Biochemist: The target is a DUF2267 domain-containing protein from Phytohabitans.

Target sequence: MATNKPHGYLGDTIEKTDVLLKDIESELGLPKERRDLSYKAMRAVLHALRDRLGVEESAQLAAQLPTLVRGAYYEGWQPETVPVKMSREEWLQRVYVECPLDVKGGTPRLVQAVLGSLSRHVTRGEWDDVRASLPDDYASMIP

Starting minibinder: SDDDIEELIELFDEIMEIIEEFEESGEPLSDEDRRALEELAEEAREILDNYDDLLANDIRALLDGELREVEELDEERKRNQ

This is the structural model for those sequences.
Amino acid sequence: MATNKPHGYLGDTIEKTDVLLKDIESELGLPKERRDLSYKAMRAVLHALRDRLGVEESAQLAAQLPTLVRGAYYEGWQPETVPVKMSREEWLQRVYVECPLDVKGGTPRLVQAVLGSLSRHVTRGEWDDVRASLPDDYASMIP
Amino acid sequence: SDDDIEELIELFDEIMEIIEEFEESGEPLSDEDRRALEELAEEAREILDNYDDLLANDIRALLDGELREVEELDEERKRNQ
């Protein structure tokens, strides 16, 4: 099906994605010319999050992501396997394998920064739904 | 870089203006608009080709997908002339 997005959406999605990435860059203290690092971090966290969420919750979250980010969110998704049962440690390991970036505070800090940025760019109601869908032991990383 | 991202946004806005007018026209893509799209796409690709990372790759895929849809619609309209 052809996209039904409004006029100017290609430029808009890049701009919105850049705002998310600048948030993450600033939070983690990443180099200014390395927007690709914050993108890789965001991508890894989104993939781990997507796999821990059920199909309905994933679709609801994705609808509020910029188009570019939504495409990345769904890449490689196997909806017949979700939610994938994972301990907190297994979930963090998935993030690190995809984005082996060593930041102060470790992978939990990286996750916290990414989710913090995302939470500021989706509705409060949707973010509350995401939080309610996750195990309680993830809580320290979820804004 | 910040300058490259801003230039890409501007190029994509120009591309979308042409695509939107094309979609609304109901007509095949004019030679003038085809040339303009090709030139703008090449400019965007020249910026993206300076990078070999996931972000640049995903932006490139987004552009390529949109242009593929334009070509498919243009071919459909030419068959119905």

All structures and binding changes here are computed, not measured.

What comes of the binder edits I to F at position 9 and F to L at position 12?

Structural biologist: Both sit in helix 1, where I9 packs against target G11, I14 and E15, and F12 against target L10 and I14. Predicted affinity falls sharply. F9 loses E15, L12 loses I14, and the helix's start leaves target D18 and R35. The ring may crowd position 9, but neither edit is isolated.

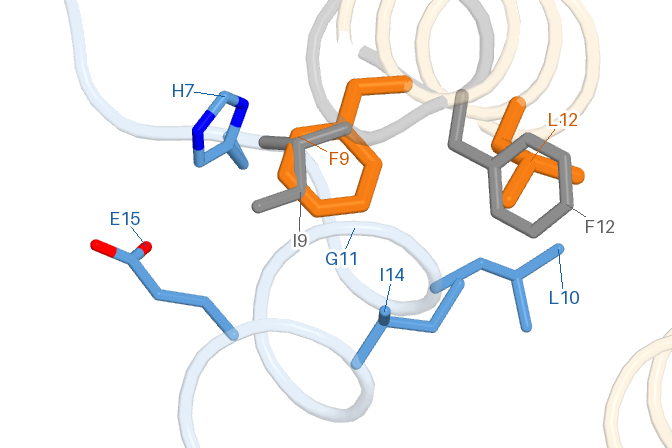
I to F at position 9 and F to L at position 12 near target L10, G11, I14 and E15, with old side chains gray, new ones orange and target residues blue. Throughout, dashed lines are the polar contacts of just the one model drawn; some don't hold up in repeat predictions, and the text doesn't count them.

Biochemist: And D to T at position 13?

Structural biologist: D13, in helix 1, only grazes target G8 and G11. The edit is computed to be highly unfavorable, leaving no reliable binding arrangement. Such light contacts don't explain that.

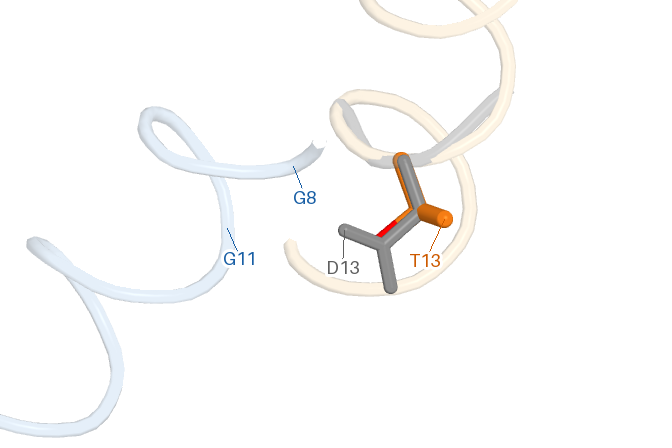
D to T at position 13, overlaid on the reference pose, with target G8 and G11.

Biochemist: What about D to V at position 58?

Structural biologist: In helix 3, D58 packs against and hydrogen-bonds to target Y39, and forms a salt bridge with target R43, near the like-charged E75. The edit is predicted to destabilize the complex severely, and the binder cannot be placed confidently. Valine can make neither polar bond, which probably matters.

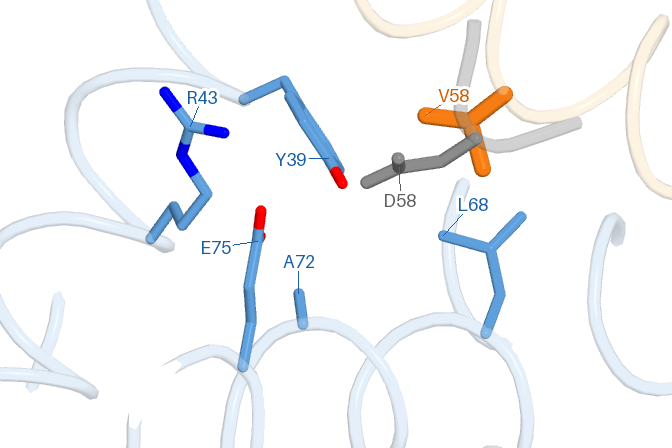
D to V at position 58, with target Y39, R43 and E75.

Biochemist: Suppose we combine L to A at position 54 with E to R at position 66.

Structural biologist: At opposite ends of helix 3's contact stretch, L54 rests on target Y39 and R43, and E66 on target L10. The pair is predicted to be neutral. A54 keeps only Y39, while R66 still meets L10. Both positions seem tolerant, unless the effects cancel.

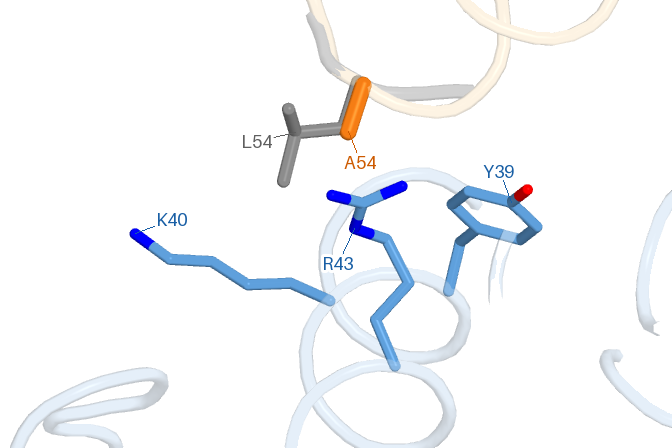
L to A at position 54, with target Y39, K40 and R43.

Biochemist: How does D to E at position 58 fare?

Structural biologist: The reference, still the starting design, has D58 bonded to target Y39 and R43. This edit is predicted to weaken binding. The binder docks differently, with E58 hydrogen-bonding to target T67 and pairing with R70. Charge alone seems insufficient; the original site may need aspartate's shorter reach.

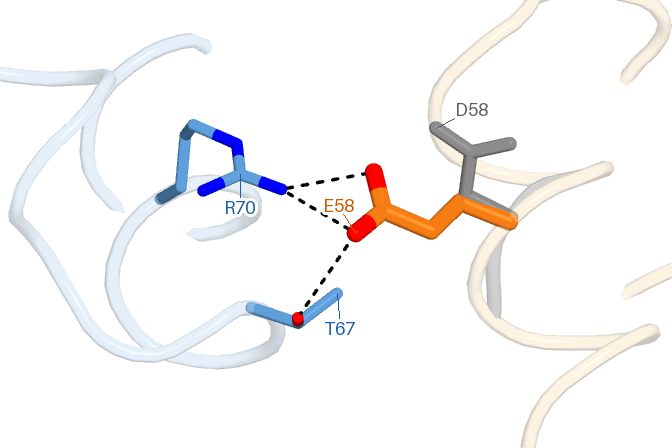
D to E at position 58, with the old binder overlaid on the new pose, beside target T67 and R70.

Biochemist: What of S to F at position 1 with D to Q at position 2?

Structural biologist: The terminal S1 brushes target E33, while D2 forms a salt bridge with target R35, near the acidic D18. Together the edits are computed to be unfavorable. F1 skims R35, Q2 hydrogen-bonds to D18 and R35, and binder L55 loses target L21. The missing charge pair may contribute, though the edits can't be separated.

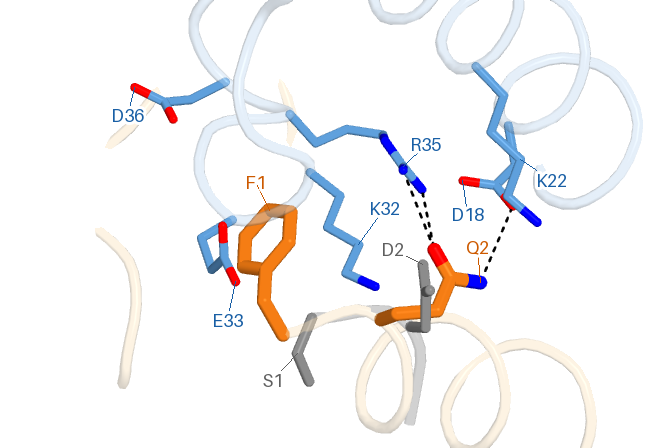
S to F at position 1 and D to Q at position 2, with target D18, E33 and R35.

Biochemist: And D to T at position 58?

Structural biologist: This again replaces the partner of target Y39 and R43. Predicted affinity drops steeply, and no dependable pose emerges. Threonine can hydrogen-bond but has no charge. With valine and glutamate, that suggests both aspartate's charge and its geometry matter.

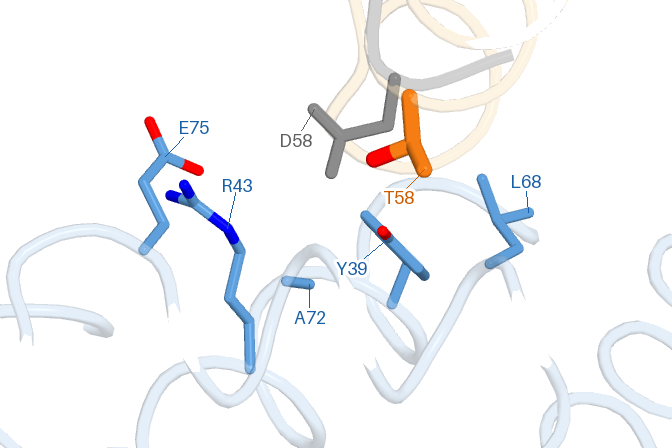
D to T at position 58, overlaid on the reference pose, with target Y39, R43 and E75.

Biochemist: What happens with F to Y at position 12?

Structural biologist: F12 lies against target L10 and I14. Predicted affinity is essentially unchanged. Y12 keeps both contacts, so the hydroxyl appears to fit. Binder E66 and E69 gain salt bridges to target K5, without evident benefit.

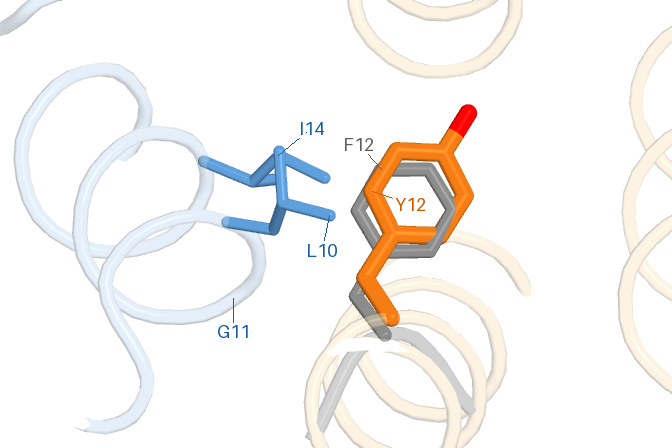
F to Y at position 12, with target L10, G11 and I14.

Biochemist: And E to L at position 20?

Structural biologist: E20, farther along helix 1, hardly reaches target H7. The edit is predicted to be neutral. L20 packs against H7, and the bridges to target K5 reappear, but these contacts may be too peripheral to matter.

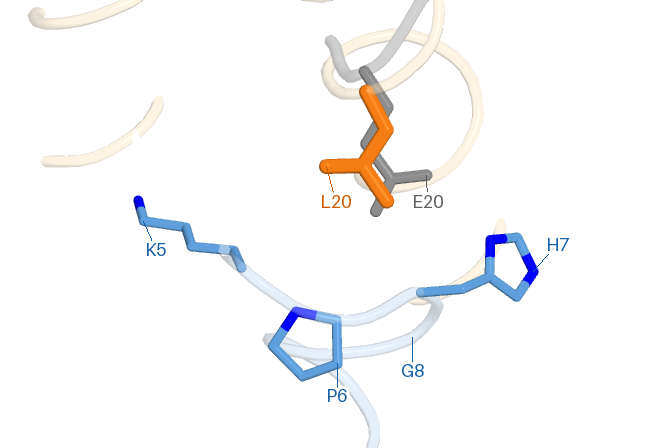
E to L at position 20, with target K5, H7 and G8.

Biochemist: What does N to R at position 57 do?

Structural biologist: N57, in helix 3, has no lasting contact with the target. The edit is predicted to strengthen binding, and this design becomes the reference. R57 forms a salt bridge with target E75, despite the nearby positive R43, and binder I5 gains packing on target R35. The arginine plausibly also offsets the repulsion between binder D58 and target E75.

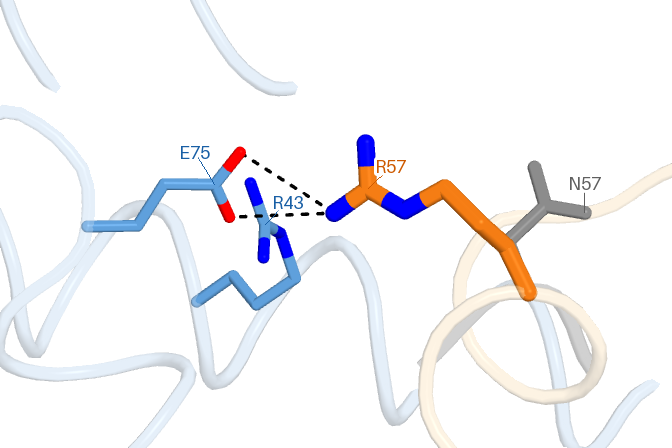
N to R at position 57, with target R43 and E75.

Biochemist: Building on that, what about E to Y at position 20 and L to V at position 55?

Structural biologist: E20 just grazes target G8, whereas L55 nestles among target L21, R35 and Y39. The combination is predicted to be strongly deleterious. The binder relocates, with Y20 hydrogen-bonding to target E15 and V55 against target R70, G71 and Y74. Valine may be too short for the original site, although the tyrosine could also be responsible.

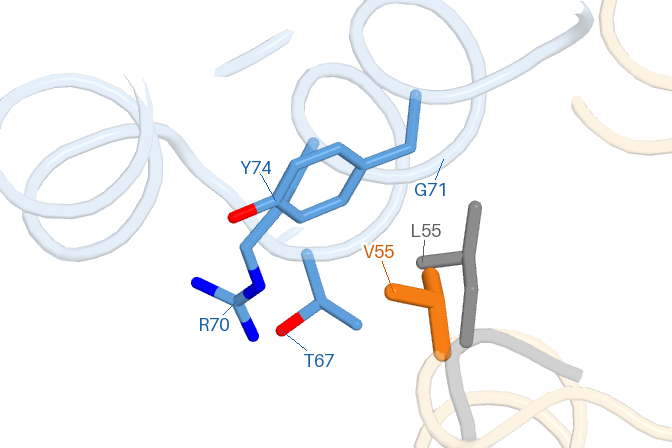
L to V at position 55, with the old binder overlaid on the new pose, beside target R70, G71 and Y74.

Biochemist: How about I to L at position 9?

Structural biologist: In this reference, I9 contacts target H7, I14 and E15. The edit is predicted to weaken binding greatly, with no trustworthy pose. Leucine is the same size but branches farther from the backbone, so shape probably counts for more than hydrophobicity here.

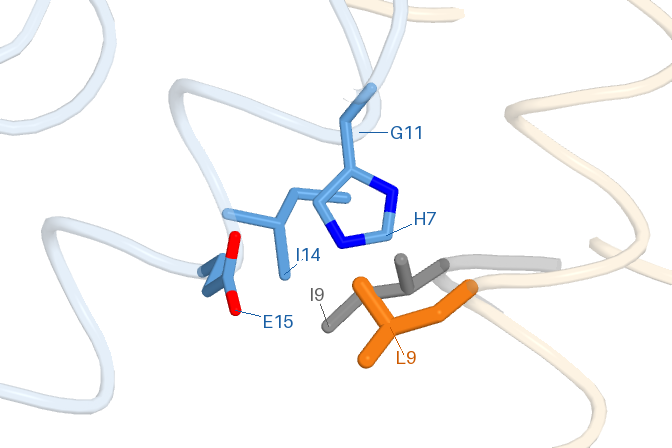
I to L at position 9, overlaid on the reference pose, with target H7, G11, I14 and E15.

Biochemist: And D to E at position 2?

Structural biologist: D2 pairs with target R35, close to D18. Predicted affinity falls. E2 keeps that bridge and adds one to target K22, but binder I5 loses target R35 and binder L55 loses target L21. Glutamine's design also lost L21, so a longer side chain here may disturb nearby packing.

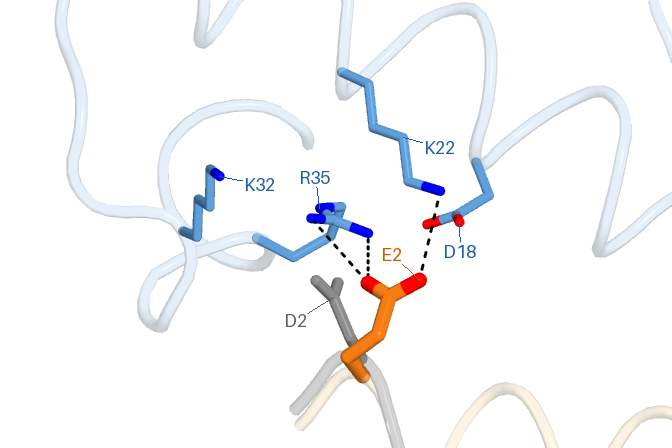
D to E at position 2, with target D18, K22 and R35.

Biochemist: What follows from D to N at position 53?

Structural biologist: D53, in the loop before helix 3, sits against target D36 despite their like charges. The edit is computed to be very unfavorable. N53 holds no stable contact, the binder shifts, and its L55 loses target L21. Removing a repulsion should help, so the contacts don't explain this; perhaps aspartate shapes the loop.

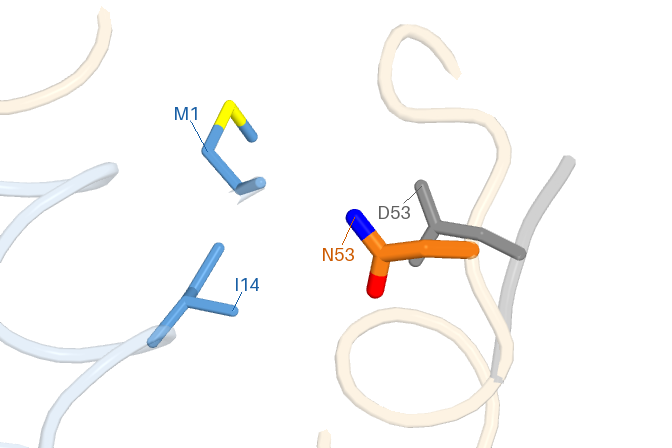
D to N at position 53, with the old binder overlaid on the new pose, and target M1 and I14.

Biochemist: What about L to M at position 55 with A to R at position 61?

Structural biologist: L55 packs against target L21, R35 and Y39, while A61, also in helix 3, has no persistent partner. Predicted affinity stays about level. M55 keeps leucine's contacts and R61 pairs with target E75, but binder D2 loses its bridge to target R35, and binder I5 leaves target D18 and R35. Gains and losses may balance.

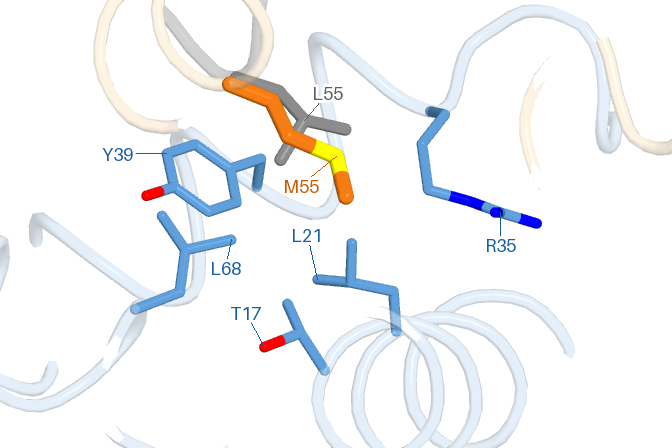
L to M at position 55, with target L21, R35 and Y39.

Biochemist: And F to A at position 12 with M to Q at position 16?

Structural biologist: F12 covers target L10 and I14, and M16, a turn along, touches L10. The pair is predicted to stabilize the complex, making this the reference. A12 keeps only L10. Q16 packs along target G8, Y9 and L10 and hydrogen-bonds to the backbone of Y9 and L10. Binder L62 gains target I14 and L68, while binder E66 loses target Y9. Glutamine's amide may satisfy exposed backbone while alanine makes room, but neither edit gets the credit alone.

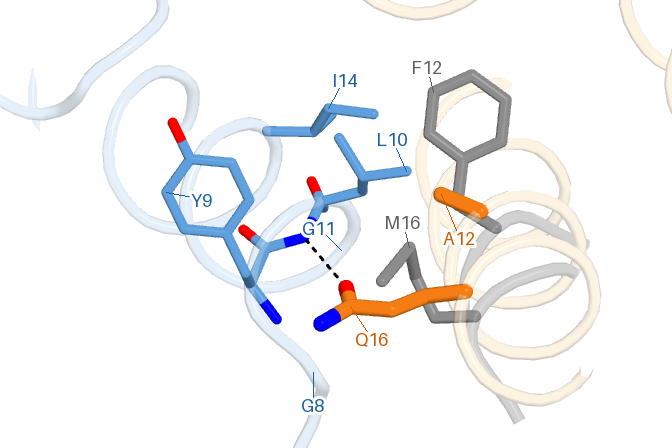
F to A at position 12 and M to Q at position 16, with target G8, Y9, L10 and I14.

Biochemist: What does I to V at position 9 give?

Structural biologist: I9 now touches target H7, G11, I14 and E15. The edit is predicted to be neutral. V9 keeps them all, though binder I5 loses target R35. Valine shares isoleucine's beta branching, which leucine and phenylalanine lack, so that feature probably suits this spot.

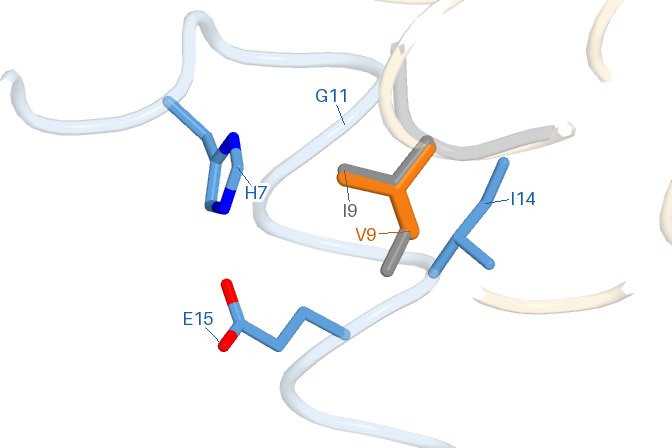
I to V at position 9, with target H7, G11, I14 and E15.

Biochemist: And D to K at position 53 with L to G at position 63?

Structural biologist: D53 adjoins target D36, and L63, in helix 3, only brushes target L10. Together they are predicted to destabilize the complex heavily. The binder docks differently, with K53 finding no regular partner and G63 skimming target D18 and K22. Glycine may loosen the helix, though the earlier asparagine edit suggests losing D53 could be enough.

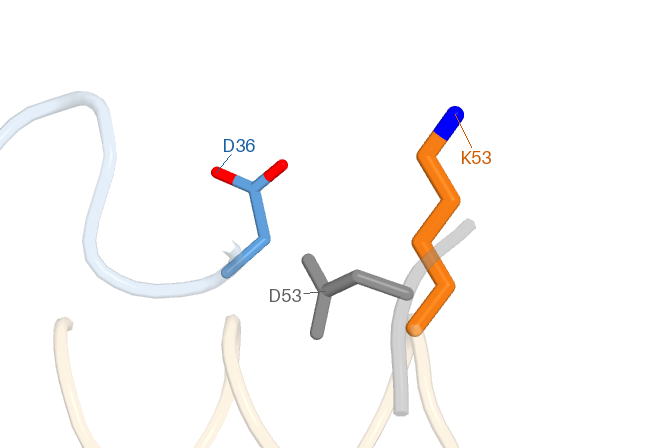
D to K at position 53, with target D36.

Biochemist: Which design is best overall?

Structural biologist: The one carrying N to R at position 57, F to A at position 12 and M to Q at position 16. Its predicted affinity is far above the start's, and its modelled interface is confident.

Final sequence: SDDDIEELIELADEIQEIIEEFEESGEPLSDEDRRALEELAEEAREILDNYDDLLARDIRALLDGELREVEELDEERKRNQ

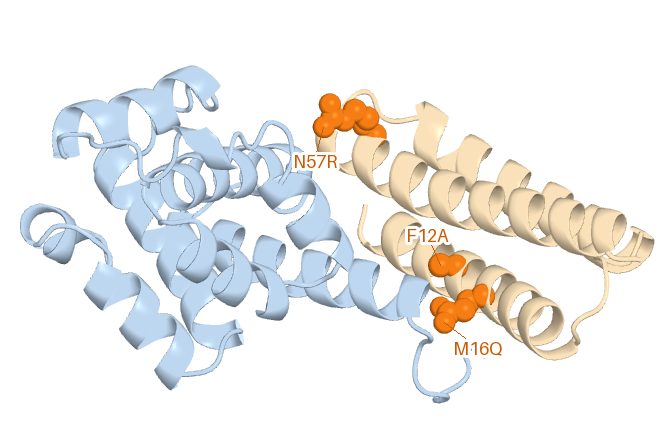
The whole final complex, with the target pale blue, the binder pale orange and side chains that differ from the start as orange spheres.

Biochemist: So what does this target want from a binder?

Structural biologist: The predictions favor helices 1 and 3 sharing a hydrophobic patch around target L10 and I14, edged by precise polar contacts. In helix 1, they prefer aspartate at position 2 for target R35, isoleucine or valine at 9, and aspartate at 13, which in the final model hydrogen-bonds to target H7 and the G8 backbone. Alanine at 12 and glutamine at 16 are favored as a pair.

Around helix 3, they favor aspartate at 53, leucine or perhaps methionine at 55, arginine at 57 for target E75, and aspartate at 58 for target Y39 and R43. Binder I59 and L62 complete the hydrophobic packing, though neither is varied.

They argue against replacing the aspartates at 2, 13, 53 and 58, even conservatively, and against leucine at 9. Phenylalanine at 9, valine at 55 and glycine at 63 are suspect, but appear only alongside other edits. Extra peripheral contacts, such as those to target K5, bring no clear predicted gain.